Engineer: The target is a type II toxin-antitoxin system death-on-curing family toxin from an unclassified Marivita.

Target sequence: MRGIIWPDLSAILDDYAEYFDEIGQELQIARPEDLQAGFDRARTAFGYDESLDLASLAALLLDGVATRHALVDGNKRLALMCALTFLERNGAFFDAGDLALFQAVEGVVVGRITVEELATFLRANIVDPTGATISKLD

Starting minibinder: DLEEAIERYRERAEKLLERLKKELSEEEIEVFKHMAKNEAPMLLLAVAALRERNGGDDDDDDDDDDEEDAILERHLRELERRFRRYRRR

Analyst: Every structure and binding effect discussed here is a computed prediction rather than a measurement.

Engineer: The first mutant changes the binder's third helix: R to I at position 74 and R to M at position 82. How does it fare?

Analyst: It ranks far higher and becomes the parent sequence. R74 formed a salt bridge with target E18 and touched E22, whereas I74 lies against target Y19, E22 and I23. M82 gives up a salt bridge to target E88 and finds no lasting partner. Nonpolar packing around Y19 and I23 plausibly explains the gain, but neither swap is isolated.

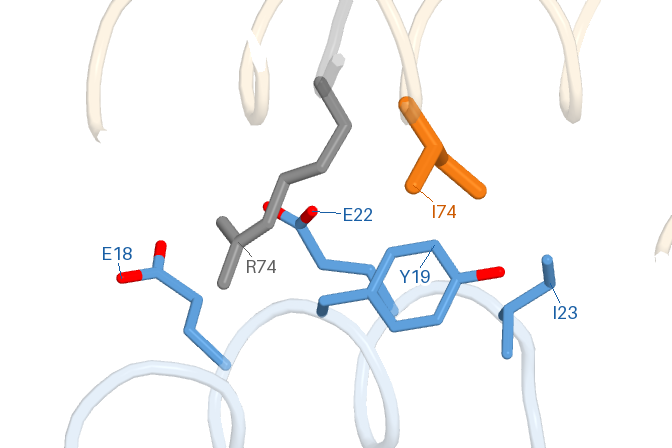
R to I at position 74 beside target E18, Y19, E22 and I23, with the old side chain gray, the new one orange and target residues blue. The close-ups each come from a single predicted structure, whose polar contacts are dashed; some don't hold up in repeat predictions, and the text doesn't count them.

Engineer: What about P to A at position 41, in the second helix?

Analyst: That ranks higher, so A41 is carried forward. Proline touched target L80, L101 and F102. Alanine keeps only L101, but binder L45 now reaches target V105. Proline cannot donate a backbone hydrogen bond, so replacing it may let the helix sit more comfortably.

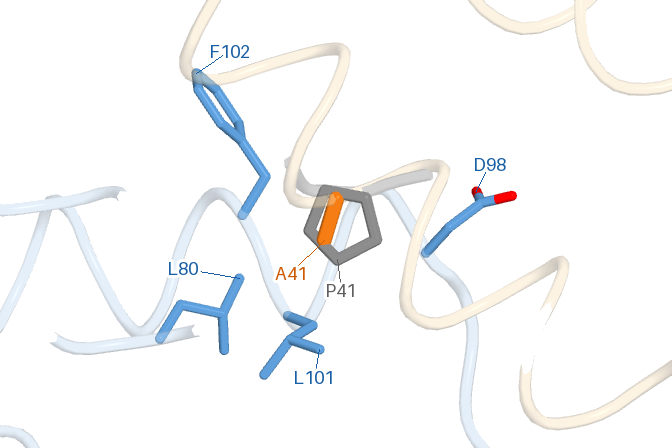
P to A at position 41, with target L80, D98, L101 and F102.

Engineer: And L to M at position 45 with R to Y at position 53, on the same helix?

Analyst: The pair ranks far worse and is dropped. M45 meets the same target residues as leucine: K76, R77, L80, F102 and V105. R53 only grazed target Q25, and tyrosine makes no stable contact. These small differences don't explain the fall, and either swap could be responsible.

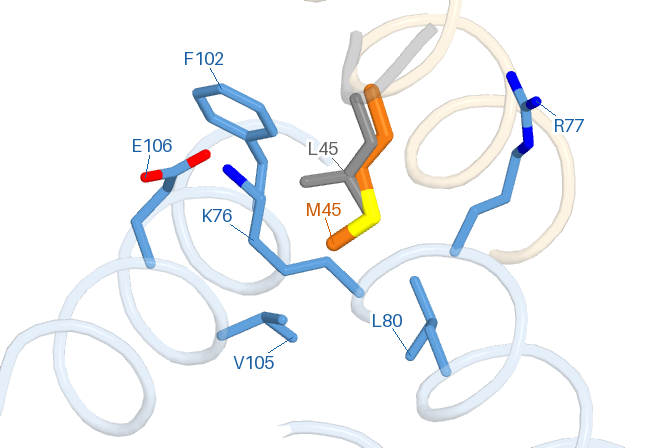
L to M at position 45, with target K76, R77, L80, F102, V105 and E106.

Engineer: Next, R to E at position 10, in the first helix, and L to I at position 44?

Analyst: The ranking hardly moves, and the parent sequence stays. A salt bridge to target D98 becomes a close pairing of negative charges. I44 keeps target F102 but loses L99, which binder I6 picks up. New contacts may offset the losses, or the bridge may matter little.

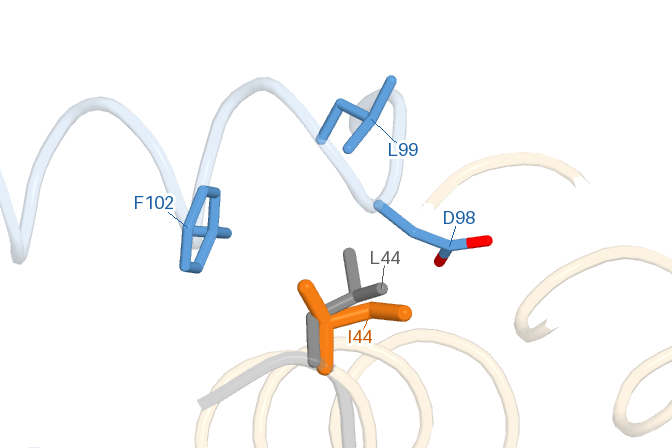
L to I at position 44, with target D98, L99 and F102.

Engineer: What does I to A at position 6 do?

Analyst: It ranks about the same and isn't kept. Isoleucine rested against target D98, which alanine scarcely reaches. A nonpolar side chain beside an aspartate probably contributed little to begin with.

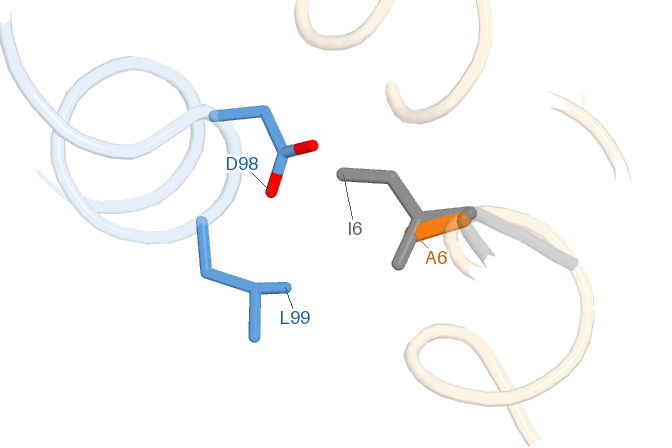
I to A at position 6, with target D98 and L99.

Engineer: How about H to R at position 34 and D to Y at position 64?

Analyst: This mutant ranks level with the parent sequence, which stands. R34 retains histidine's contacts with target F93, D95 and V127, adding a salt bridge to D95 and a hydrogen bond to the P129 backbone. Position 64, in a binder loop, has no regular target contact either way. The added polar bonds may merely replace bonds to water.

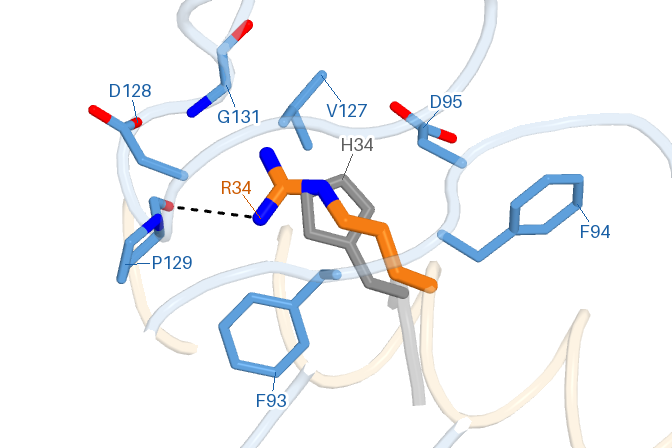
H to R at position 34, with target F93, D95, V127 and P129.

Engineer: At the binder's very end, R to H at position 89?

Analyst: It ranks neither higher nor lower, so arginine remains. The salt bridge to target E88 disappears, and histidine forms nothing lasting in its place.

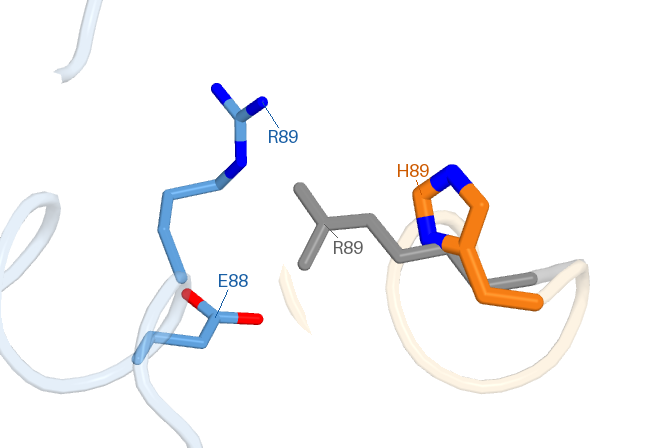
R to H at position 89, with target E88 and R89.

Engineer: And R to A at position 89?

Analyst: The rank is again much the same, and the swap is left out. Alanine also loses the bridge to target E88. Together, these mutants suggest it is dispensable, perhaps because a chain end is mobile and exposed.

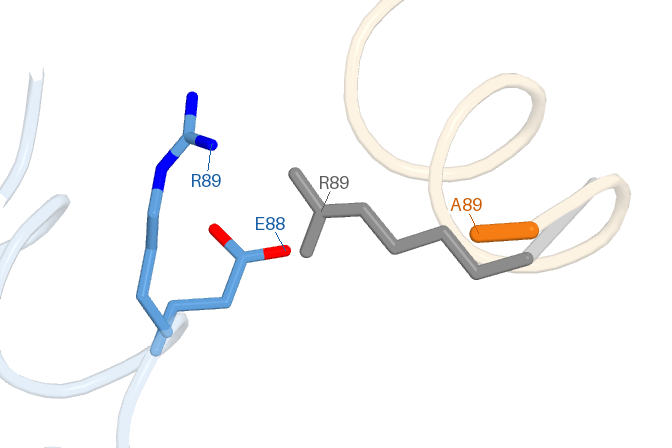
R to A at position 89, with target E88 and R89.

Engineer: Back in the second helix, what of K to M at position 37?

Analyst: It ranks alongside the parent sequence without replacing it. Lysine's salt bridge to target D95 gives way to methionine contacts with target G97 and D98. This loop appears to accept either a charge partner or plain packing.

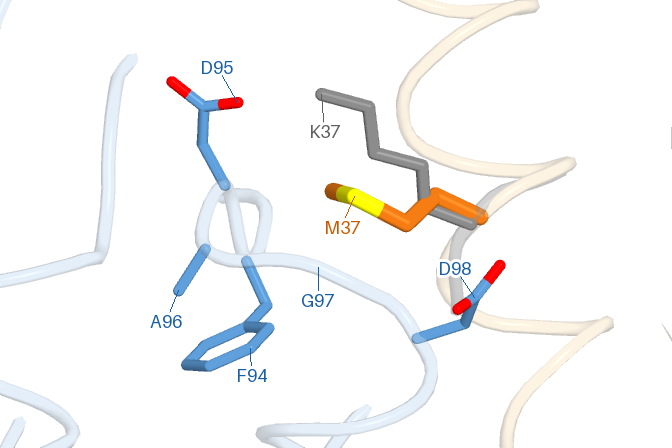
K to M at position 37, with target D95, G97 and D98.

Engineer: What happens with A to Q at position 48?

Analyst: Its rank is essentially unchanged, so alanine stays. Both side chains touch target F102, and glutamine adds hydrogen bonds to target K76 and E106. Shedding water and fixing a flexible side chain may cost about as much as those bonds return.

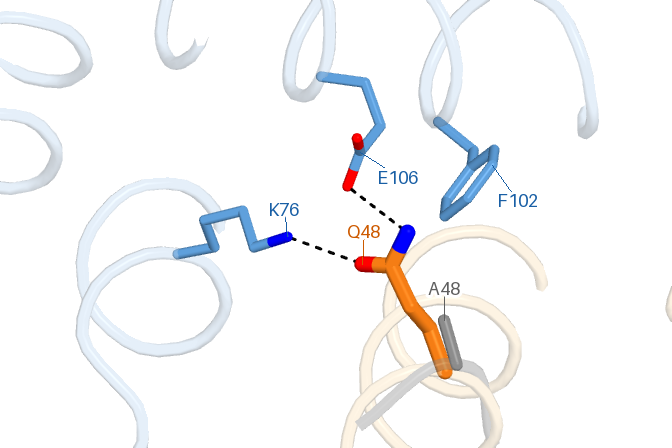
A to Q at position 48, with target K76, F102 and E106.

Engineer: And L to I at position 45?

Analyst: This one ranks lower and is discarded. Isoleucine still meets target K76, R77, L80 and F102, but no longer V105. It is just as hydrophobic as leucine, so shape is the likely issue: it branches closer to the backbone and may fill the site less well.

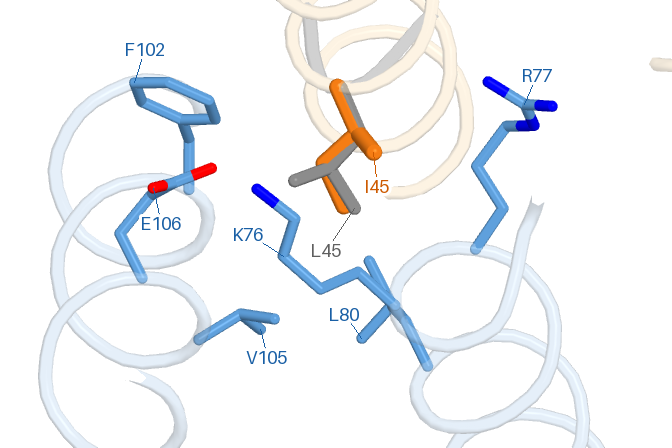
L to I at position 45, with target K76, R77, L80, F102 and V105.

Engineer: What about A to M at position 49 together with I to L at position 74?

Analyst: They rank far lower, and neither is retained. A49 only brushed target R77, while the longer methionine lies against target D73. L74 keeps target Y19 and E22 but loses I23. Nonpolar bulk beside an aspartate could hurt, as could the lost packing, and this mutant cannot separate them.

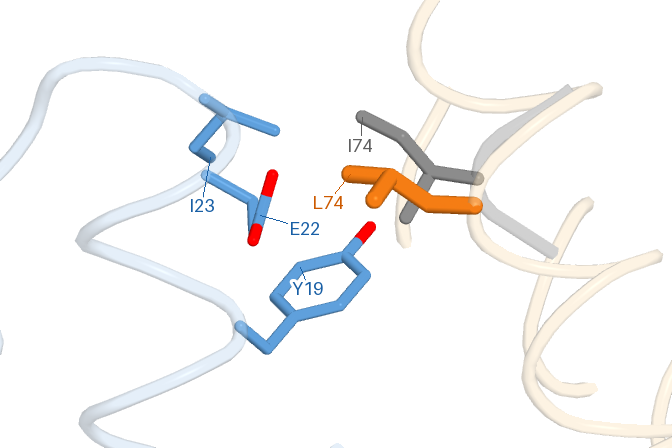
I to L at position 74, with target Y19, E22 and I23.

Engineer: How does N to W at position 38 do?

Analyst: It ranks worse, leaving the parent sequence in place. Asparagine touched target L84 and hydrogen-bonded to the F94 backbone. Tryptophan keeps both interactions and spreads across target E88, F93 and F94, while binder M35 loses its contact with F93. The large ring may crowd this part of the interface.

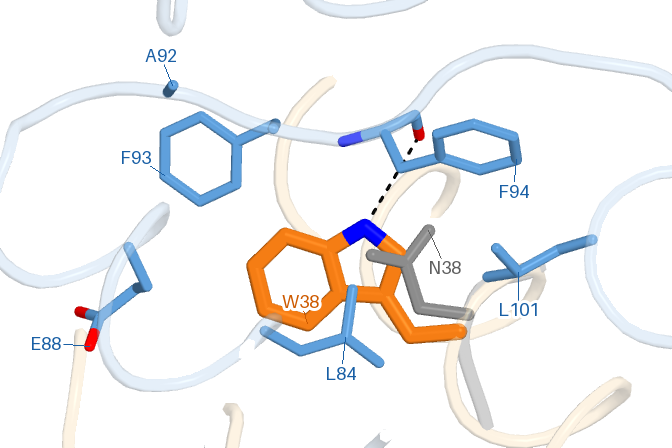
N to W at position 38, with target L84, E88, F93 and F94.

Engineer: And N to G at position 38?

Analyst: Glycine ranks better and joins the parent sequence. The hydrogen bond to target F94 is gone, and G38 makes only faint contact with target L80, L84 and L101. Elsewhere, binder Y86 gains contact with target E88. Taken with the tryptophan result, this suggests the site has little room, and that removing the side chain lets the helix settle against the target.

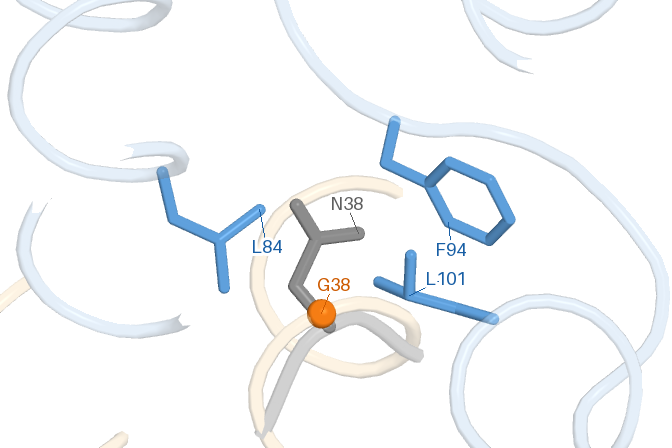
N to G at position 38, with target L84, F94 and L101.

Engineer: What comes of E to R at position 30?

Analyst: It ranks on a par with the parent sequence and isn't adopted. Glutamate hardly reached target P129, whereas arginine lies against T130 and hydrogen-bonds to the backbone of both. Such bonds to a peripheral loop probably compete with water.

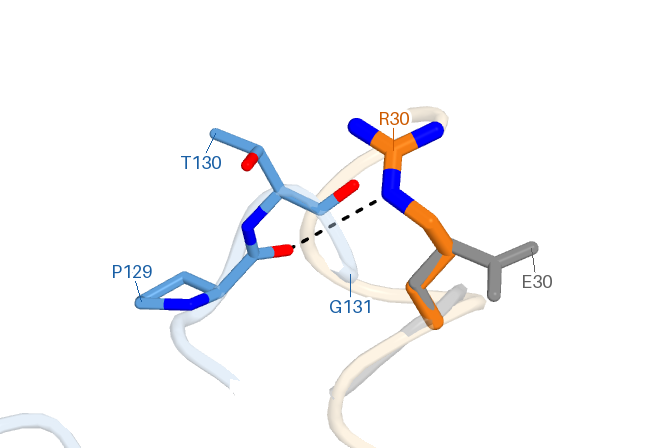
E to R at position 30, with target P129, T130 and G131.

Engineer: And E to L at position 3?

Analyst: The mutant ranks about equal, so glutamate is retained. Leucine turns a glancing contact with target L99 into fuller packing. The chemistry matches, but this contact near the binder's start seems to add little.

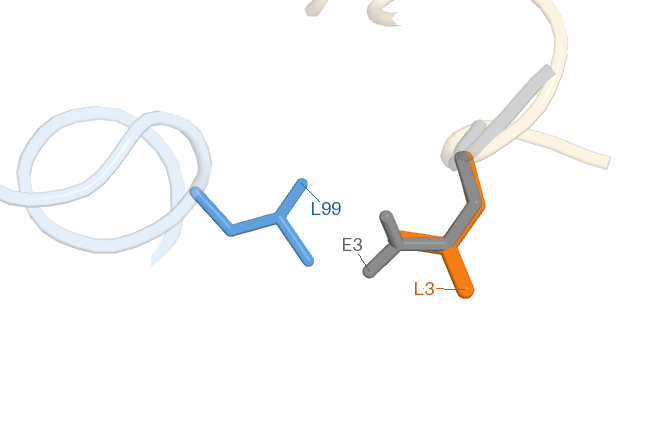
E to L at position 3, with target L99.

Engineer: Which design is best overall?

Analyst: It carries R to I at position 74, R to M at position 82, P to A at position 41 and N to G at position 38. It ranks far higher than the start, with a confidently predicted interface.

Final sequence: DLEEAIERYRERAEKLLERLKKELSEEEIEVFKHMAKGEAAMLLLAVAALRERNGGDDDDDDDDDDEEDAILEIHLRELERMFRRYRRR

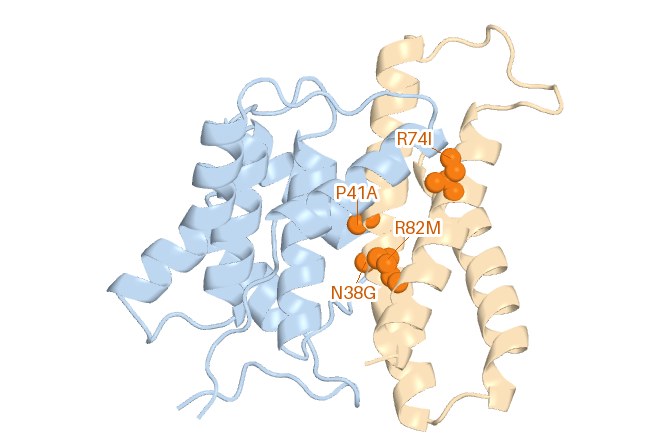
The whole final complex, with the target pale blue, the binder pale orange and side chains that differ from the start as orange spheres.

Engineer: So what does this target want from a binder?

Analyst: The predictions favor a closely fitting, largely nonpolar second helix. Binder A41, M42, L44, L45 and A48 cover the target surface around L80, M81, L101, F102 and V105. Position 45 prefers leucine to isoleucine. Position 41 prefers alanine to proline, and position 38 does best with glycine. Binder V31, H34 and M35 extend the interface over target F93, though only position 34 is varied.

On the third helix, the predictions favor isoleucine at 74 against target Y19 and I23, with the caveat that this position only changes alongside another.

They argue against bulk at 38, and warrant caution over the paired swaps at 45 and 53 or at 49 and 74. Extra polar bonds at 30, 34 and 48 bring no predicted gain, and losing the salt bridge at 37 or 89 costs little. Fit at the center appears to matter more than added contacts around the edge.